User: What chemical problem does this site on the reverse transcriptase zinc-binding domain-containing protein from Ixodidae pose for a 90-residue minibinder?

Target sequence: MNWGGRHLSIFARATVCNLFFVAKLWYLLQVLSCSRFCIQKIHRVFAVFVWASTWERTSRTNLFRRVRYGGLSLCHLFIRQVVNRFLFLRDQIDPFLRTVIQVHLCGALPDFVVSTCDGQSGPLSAYLKEVAGAYRFLAVRFSLEYLSSVSRKRLTKDLVELSFSPPLYRALYSSLPGQDVLCRVKKMLIPPNMKTFFFNLHAGTLPVKTWLEEKDIFVPWTVNCLLCKQPESIEHVFLDCWDAVFYWDVLQRTLKKELPLTAHGIRYLPVEKTDSVPYDLIMVIGLHSLWKSRMAVRHADIDMRPACHYFTLSINQLLKMYSFFGETPDWLPVLEGLVSLRSVW

Starting binder: GLSGYTQEEIEQFFSKEFIEAFFELMRGLIENGVSPEDIKEVLKLFVELFKFLLGDDVGISVDELYDLVKDPDLNAEDYYDKLMEILLNR

Backbone model:
Amino acid sequence: MNWGGRHLSIFARATVCNLFFVAKLWYLLQVLSCSRFCIQKIHRVFAVFVWASTWERTSRTNLFRRVRYGGLSLCHLFIRQVVNRFLFLRDQIDPFLRTVIQVHLCGALPDFVVSTCDGQSGPLSAYLKEVAGAYRFLAVRFSLEYLSSVSRKRLTKDLVELSFSPPLYRALYSSLPGQDVLCRVKKMLIPPNMKTFFFNLHAGTLPVKTWLEEKDIFVPWTVNCLLCKQPESIEHVFLDCWDAVFYWDVLQRTLKKELPLTAHGIRYLPVEKTDSVPYDLIMVIGLHSLWKSRMAVRHADIDMRPACHYFTLSINQLLKMYSFFGETPDWLPVLEGLVSLRSVW
Amino acid sequence: GLSGYTQEEIEQFFSKEFIEAFFELMRGLIENGVSPEDIKEVLKLFVELFKFLLGDDVGISVDELYDLVKDPDLNAEDYYDKLMEILLNR
């Protein structure tokens, strides 16, 4: 029960929101008229849960983007309501409700609803105003042909993609390989804290000293790396500092594989599984090990350790996890060879 | 047997900030006229999620939570403190 799985990754926290909070609060939203204020408060509660903090490191809209596009795939309650109200109109099978829709909405929505009677309807109820509004919201964004047949799942997905452009941190690399990296990391059999670490690295929200200074968080003495005189940026920590350069050289020689050691490569892991060896997974562990070594220096630990030490600990942890779950991956000999990784320096 | 939870175990999943934000949401819904029955349905969600993450032996009831969110003399921090008392058996 206390195997390191009591921690939740940021991806798992979003999934918990979708499975529990969205499902139950969605019922409440169907009973009460959709309030923009209420939806904003509910989304705030989701954000605080997902980040485990009042501080949201990325924009609120990032929660709702698909994981493939840099987000967390959290359900957006306004989008869901728009889709639900539209499908009430399109997919109504009860003959009496279909007649009510035709009578009350044929005037408001003449391009979609055809009346079968000549009766005059009164003002729209609040619910039917929402239905008409949902149709109008969708009709300016999608063709009638599309809306006539689209599934709930597909409509919701397409509306999210149309509503939320890729975040800036993704736009810089949009033409480069590895765009599915967060989907791959979410599914990796690695400790949850490494998944959250990688999300923050990918999003540019990892708390390196230059990022802390940018956010007006106190950085004692200097934003420079304690190991050299260069500012402690993401690129410095993982690519440019002499300890990172040396560490990657050792790892690459051990693997007999050239890793994608660029600003794009560390964020998108474009070298994936090759000859049954998951180089993207190994690289996540490698990046996390550099980060742990850096945090030991920052916290002035008496026993600061090099990245190779933390890498070896992480590989041993992974071997124990695979043994516990009865996993025998075909790359196991490579993993066992990595246990002895040592800094020659 | 079942043992109580440590504060660290609870806060791993349910930060103080989250619990306070949830209280603020519930209070806001009550002030906007949401019925006690509907409030309790949302509070069942909190109990179900708490049991899912921490185990089925959680000794918290929907009626206890409702009494806390309904009480006009409590603020979000008071709610957190009282919730933690219930969960820690103190």

Expert: The site is mostly helical, with exposed aromatic and aliphatic side chains lying among lysines and arginines. A binder has to cover greasy surface while accommodating the charged groups beside it. All structures and outcomes here are model-based predictions, untested by experiment.

User: Rate the binder substitution Leu45Phe: helps, hurts, or neutral?

Expert: Neutral, by prediction. Leu45, in the binder's third helix, lies against the target's Phe20, Phe21 and Lys24. Phenylalanine keeps only Lys24, so the added ring finds no aromatic partner. The starting design remains the current lead.

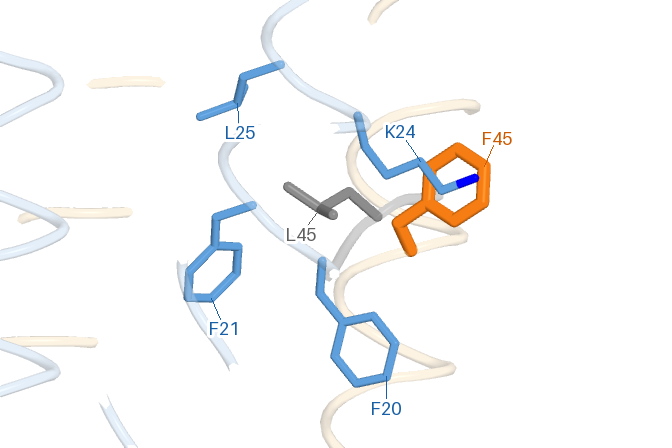
Leu45Phe near the target's Phe20, Phe21, Lys24 and Leu25, with the old side chain gray, the new one orange and target residues blue. These views use one predicted model apiece and draw its polar contacts as dashes; the text goes by what most predictions agree on, which may be fewer bonds.

User: Indicate whether Phe18Tyr raises, lowers, or preserves predicted binding.

Expert: Lowers it. Phe18, in the binder's second helix, nestles against the target's Phe21, Val45 and Phe49. The mutant cannot be placed reliably on the target, perhaps because this oily patch offers a hydroxyl nothing to replace the water it sheds.

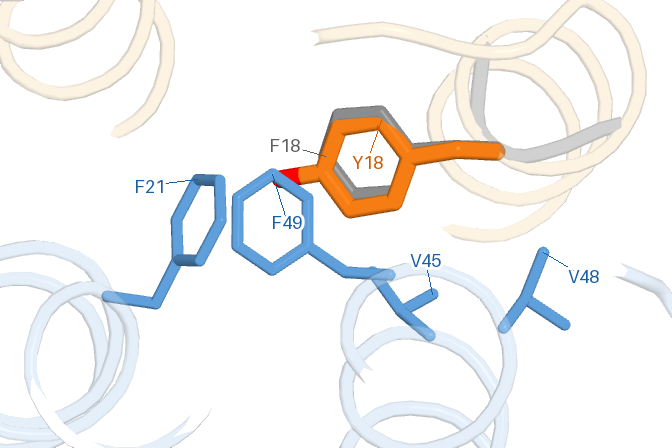
Phe18Tyr laid onto the earlier design's pose, with the target's Phe21, Val45, Val48 and Phe49.

User: Does Leu49Glu weaken binding?

Expert: Yes, it is predicted to. Leu49, in the third helix, covers the target's Val16, Phe20 and Phe21. Glutamate yields no dependable model of the complex, plausibly because burying a charge among hydrocarbons is costly.

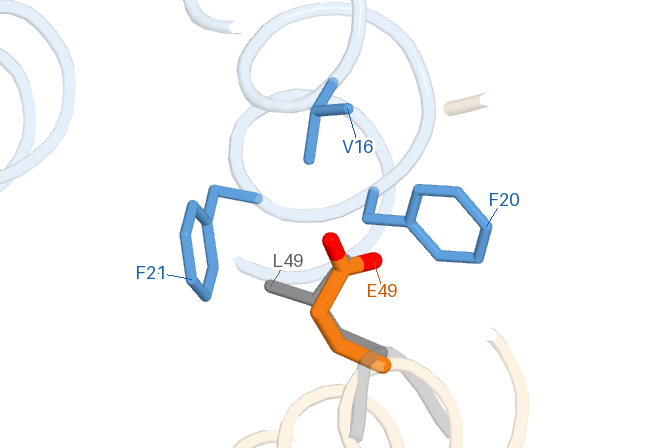
Leu49Glu superimposed on the earlier design's pose, with the target's Val16, Phe20 and Phe21.

User: How would you rate Phe18Asn?

Expert: It is expected to hurt, and the binding arrangement again becomes uncertain. A small amide replaces the ring that meets the target's Phe21, Val45 and Phe49. Together with tyrosine, this suggests the patch wants a fully nonpolar partner, so Phe18 stays.

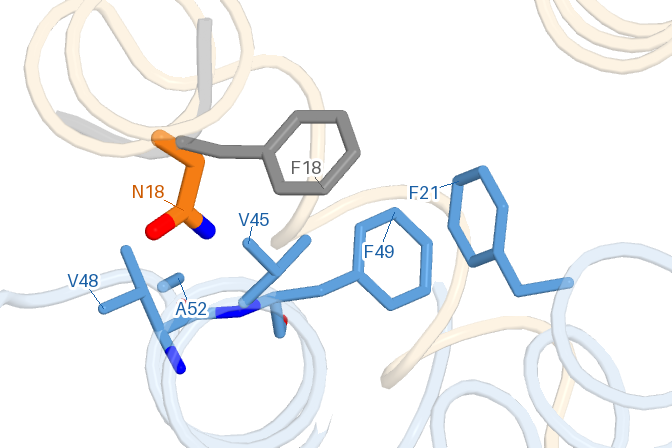
Phe18Asn laid onto the earlier design's pose, with the target's Phe21, Val45, Val48, Phe49 and Ala52.

User: Is binding raised, lowered, or preserved by Asp38Asn?

Expert: Raised, according to the model. Both side chains, early in the third helix, touch the target's Leu28, so the contacts alone don't explain the gain. A neutral amide may be easier than a carboxylate to hold beside leucine. This mutant becomes the current lead.

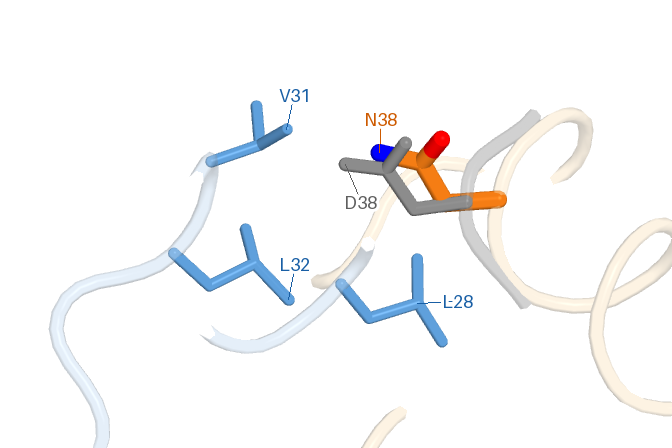
Asp38Asn beside the target's Leu28, Val31 and Leu32.

User: Does Glu17Pro weaken binding?

Expert: No, predicted binding looks unaffected. Proline meets the target's Thr54 just as glutamate does. The charge seems dispensable, and proline is often tolerated near the start of a helix, as here in the binder's second. The current lead keeps Glu17.

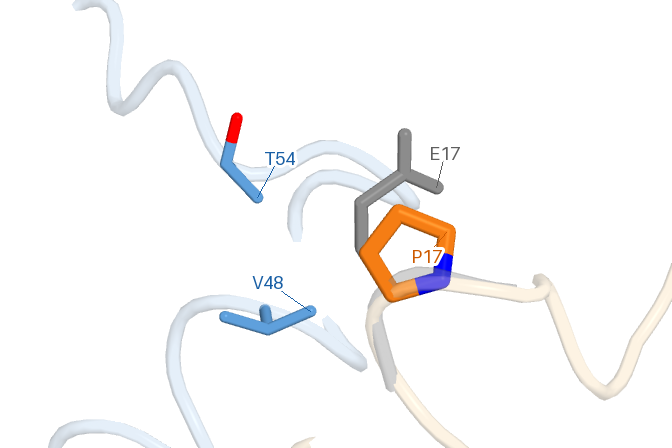
Glu17Pro with the target's Val48 and Thr54.

User: Does Leu45Ile help, hurt, or make no difference?

Expert: It helps in the prediction. In the current lead, Leu45 touches only the target's Lys24, whereas isoleucine also reaches Phe20, Phe21 and Leu25. Elsewhere, binder Ala21 meets target Val48, and binder Glu24 forms a salt bridge with target Arg44. Branching nearer the backbone may let the surfaces settle together better. Ile45 is carried forward.

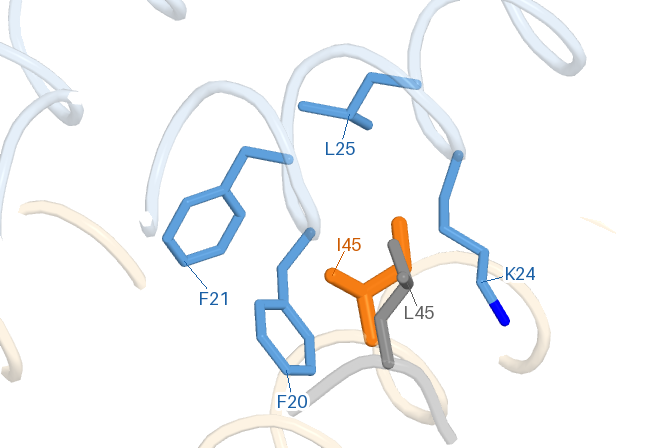
Leu45Ile among the target's Phe20, Phe21, Lys24 and Leu25.

User: Indicate whether Lys51Ile raises, lowers, or preserves binding.

Expert: It raises computed binding, although neither residue at this third-helix position makes a lasting contact with the target. Binder Phe13 even loses its backbone hydrogen bond to target Arg13, and binder Val42 loses touch with target Leu28. The contacts leave the gain unexplained. Ile51 joins the current lead.

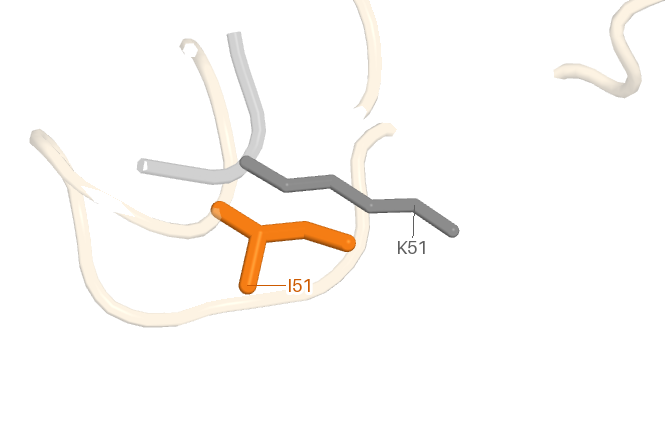
Lys51Ile, with no target residue close enough to be drawn.

User: Is binding weakened by Phe52Tyr?

Expert: Yes, in the model. Either ring, late in the third helix, rests on the target's Phe20. With tyrosine, binder Glu41 and Ile45 pick up target Leu28 and Leu25, respectively, but binder Phe22 loses target Phe21 and binder Leu49 loses target Val16. The hydroxyl may nudge the binder out of its better hydrophobic fit. Phe52 stays.

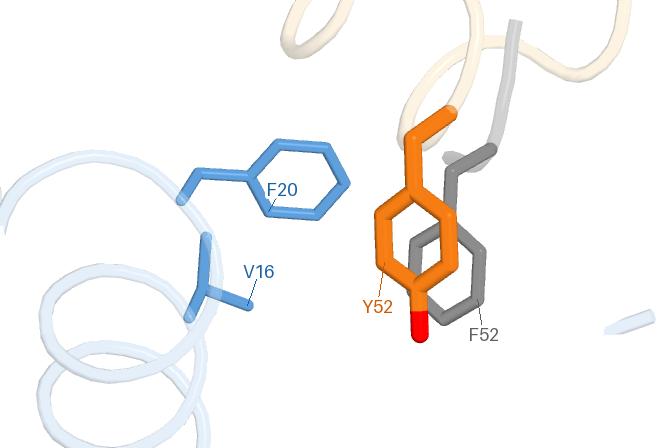
Phe52Tyr near the target's Val16 and Phe20.

User: Rate Ile45Ser: helps, hurts, or neutral?

Expert: Helps, by prediction. Isoleucine makes nonpolar contact with the target's Phe20, Phe21 and Lys24. Serine still touches Phe21 and forms hydrogen bonds to Lys24 and the Phe20 backbone. Binder Phe13 regains its backbone hydrogen bond to target Arg13, binder Glu41 gains one to target Lys24, and binder Phe22 reaches target Val45, though binder Gln12 leaves target His7.

Across leucine, phenylalanine, isoleucine and serine, close fit appears to matter more than bulk, and a small hydroxyl can use the polar atoms available here. This mutant is now the current lead.

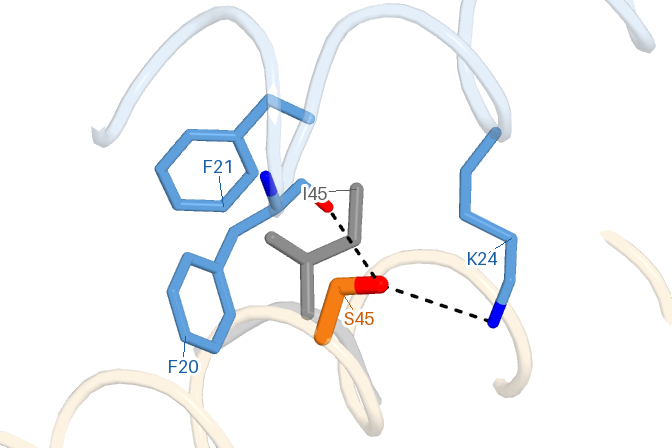
Ile45Ser with the target's Phe20, Phe21 and Lys24.

User: Does Glu41Arg raise, lower, or preserve binding?

Expert: It is predicted to lower it. Glu41, in the third helix, holds the target's Lys24 through a salt bridge and a backbone hydrogen bond. Arginine instead lies against the target's Tyr27 and hydrogen-bonds to it, while binder Phe22 loses target Val45. The new interaction apparently cannot make up for losing the charge pair, so Glu41 remains.

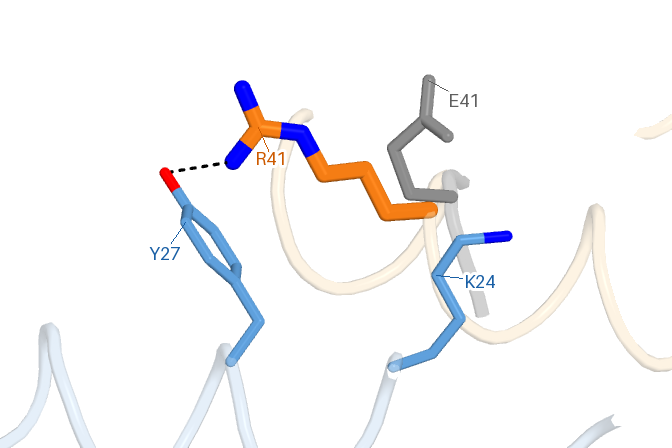
Glu41Arg with the target's Lys24 and Tyr27.

User: Does Phe13Lys weaken binding?

Expert: Yes, it is expected to. Phe13, in the first helix, spreads across the target's Arg6, His7 and Leu8. Lysine keeps the backbone hydrogen bond to target Arg13, touches Arg6 and bonds to its backbone, but gives up His7 and Leu8. Binder Phe14 and Phe22 also lose target Phe49 and Val45, respectively. A broad, neutral ring probably suits this arginine-bearing loop better than another positive charge. Phe13 is retained.

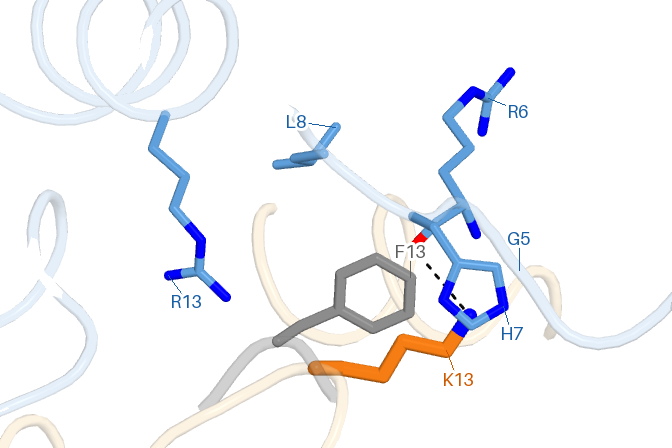
Phe13Lys beside the target's Gly5, Arg6, His7, Leu8 and Arg13.

User: What rating does Gly28Ser get?

Expert: Neutral, as modelled. Gly28, in the second helix, has no consistent target partner. Serine adds a hydrogen bond to the target's Lys41, and binder Gln12 returns to target His7. The new bond may merely replace one with water. The current lead keeps glycine.

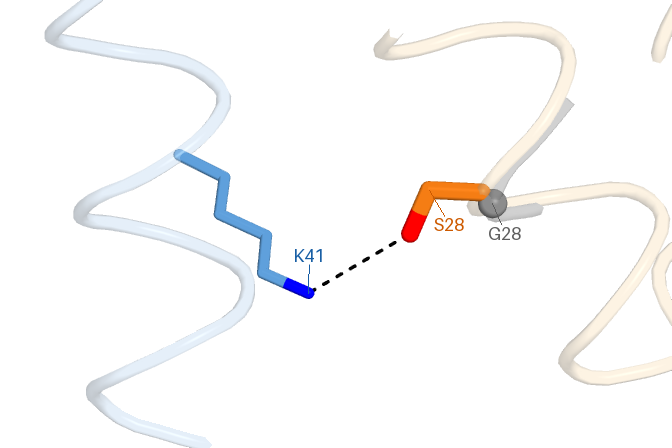
Gly28Ser with the target's Lys41.

User: Indicate whether Ser15Ala raises, lowers, or preserves predicted binding.

Expert: Lowers it. Both residues, in the loop before the second helix, touch the target's Ala52. Binder Glu9 gains a salt bridge to target Arg6, which binder Gln12 also meets, but binder Phe22 slips off target Phe21 and Val45. Serine often caps the start of a helix, so its hydroxyl may help position this one. Ser15 stays.

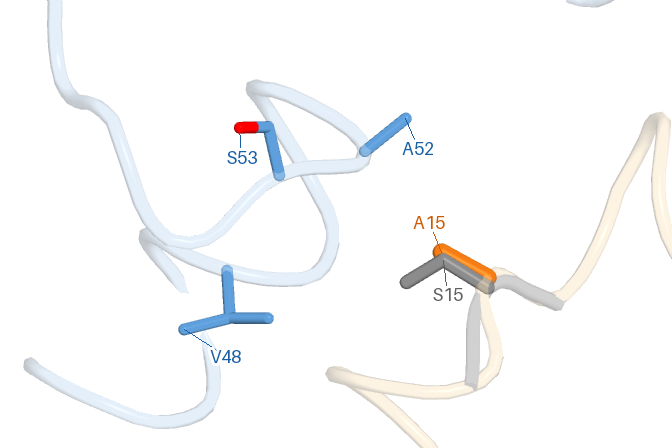
Ser15Ala near the target's Val48, Ala52 and Ser53.

User: Does Leu54Asn weaken binding?

Expert: Yes, the prediction is weaker. Leu54, at the end of the third helix, only grazes the target's Met1, and asparagine has no stable target contact. Binder Phe13 also loses its backbone hydrogen bond to target Arg13. So little direct contact hardly explains the outcome; leucine may instead support the binder's own fold. It is kept.

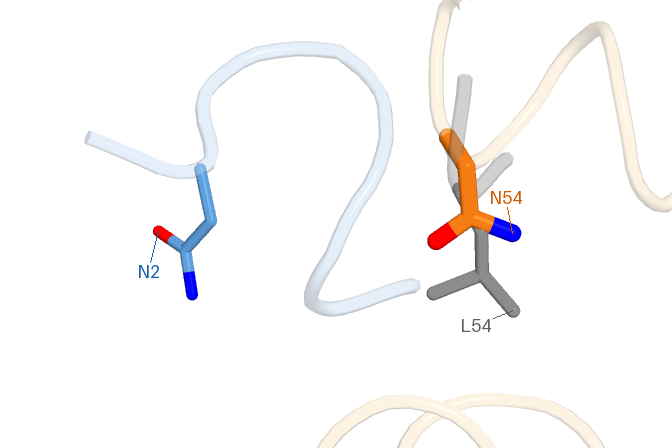
Leu54Asn with the target's Asn2.

User: Rate Leu29Met: helps, hurts, or neutral?

Expert: Neutral in the model. Leu29, in the second helix, just brushes the target's Leu25, Leu28 and Cys38. Flexible methionine makes firmer contact with target Leu28 and Ile42, but binder Phe22 loses target Phe21 and Val45, so gains and losses may cancel. The current lead is unchanged.

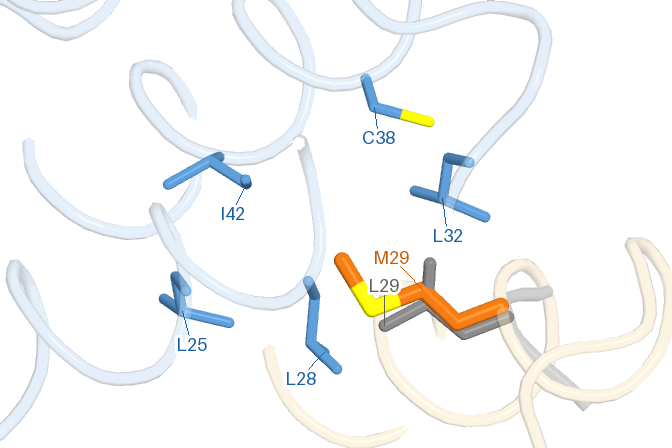
Leu29Met among the target's Leu25, Leu28, Leu32, Cys38 and Ile42.

User: Which design comes out best overall?

Expert: The one carrying Asp38Asn + Leu45Ser + Lys51Ile, with serine reached by way of isoleucine. Its predicted binding is far better than the starting design's, and its interface is modelled with confidence.

Final binder: GLSGYTQEEIEQFFSKEFIEAFFELMRGLIENGVSPENIKEVLKSFVELFIFLLGDDVGISVDELYDLVKDPDLNAEDYYDKLMEILLNR

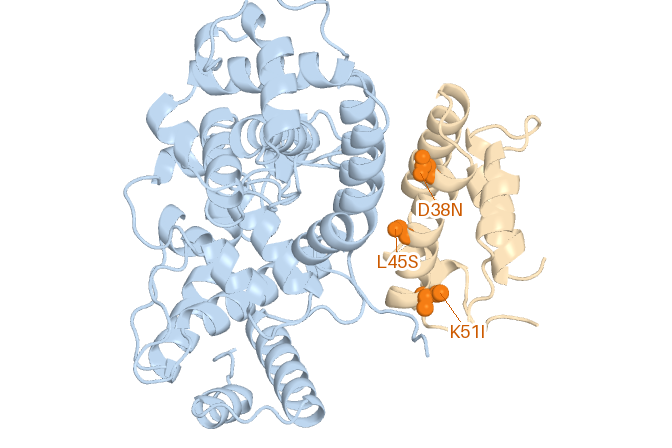
The whole final complex, with the target pale blue, the binder pale orange and the side chains that differ from the start as orange spheres.

User: What does this target want from a binder?

Expert: The predictions favor a nonpolar core. Binder Phe18 covers target Phe21, Val45 and Phe49, binder Leu49 covers target Val16, Phe20 and Phe21, and binder Phe52 rests on target Phe20. The binder's Phe22, Leu25 and Val42 extend that surface, while its Phe13 supplies a ring for the target's loop from Arg6 to Leu8.

Polar groups are favored where they have a suitable partner: a small hydroxyl at binder position 45 for target Lys24 and the Phe20 backbone, and an acid at binder position 41 for the same lysine. Beside target Leu28, binder position 38 does better with an amide than an acid. The models also prefer the binder's Ser15, Ile51 and Leu54, possibly for indirect reasons, while the substitutions at its positions 17, 28 and 29 make little difference.

On the binder, the predictions argue against polar replacements at 18, 49 and 54, even a single added hydroxyl on the rings at 18 and 52, and positive charge at 13 or 41.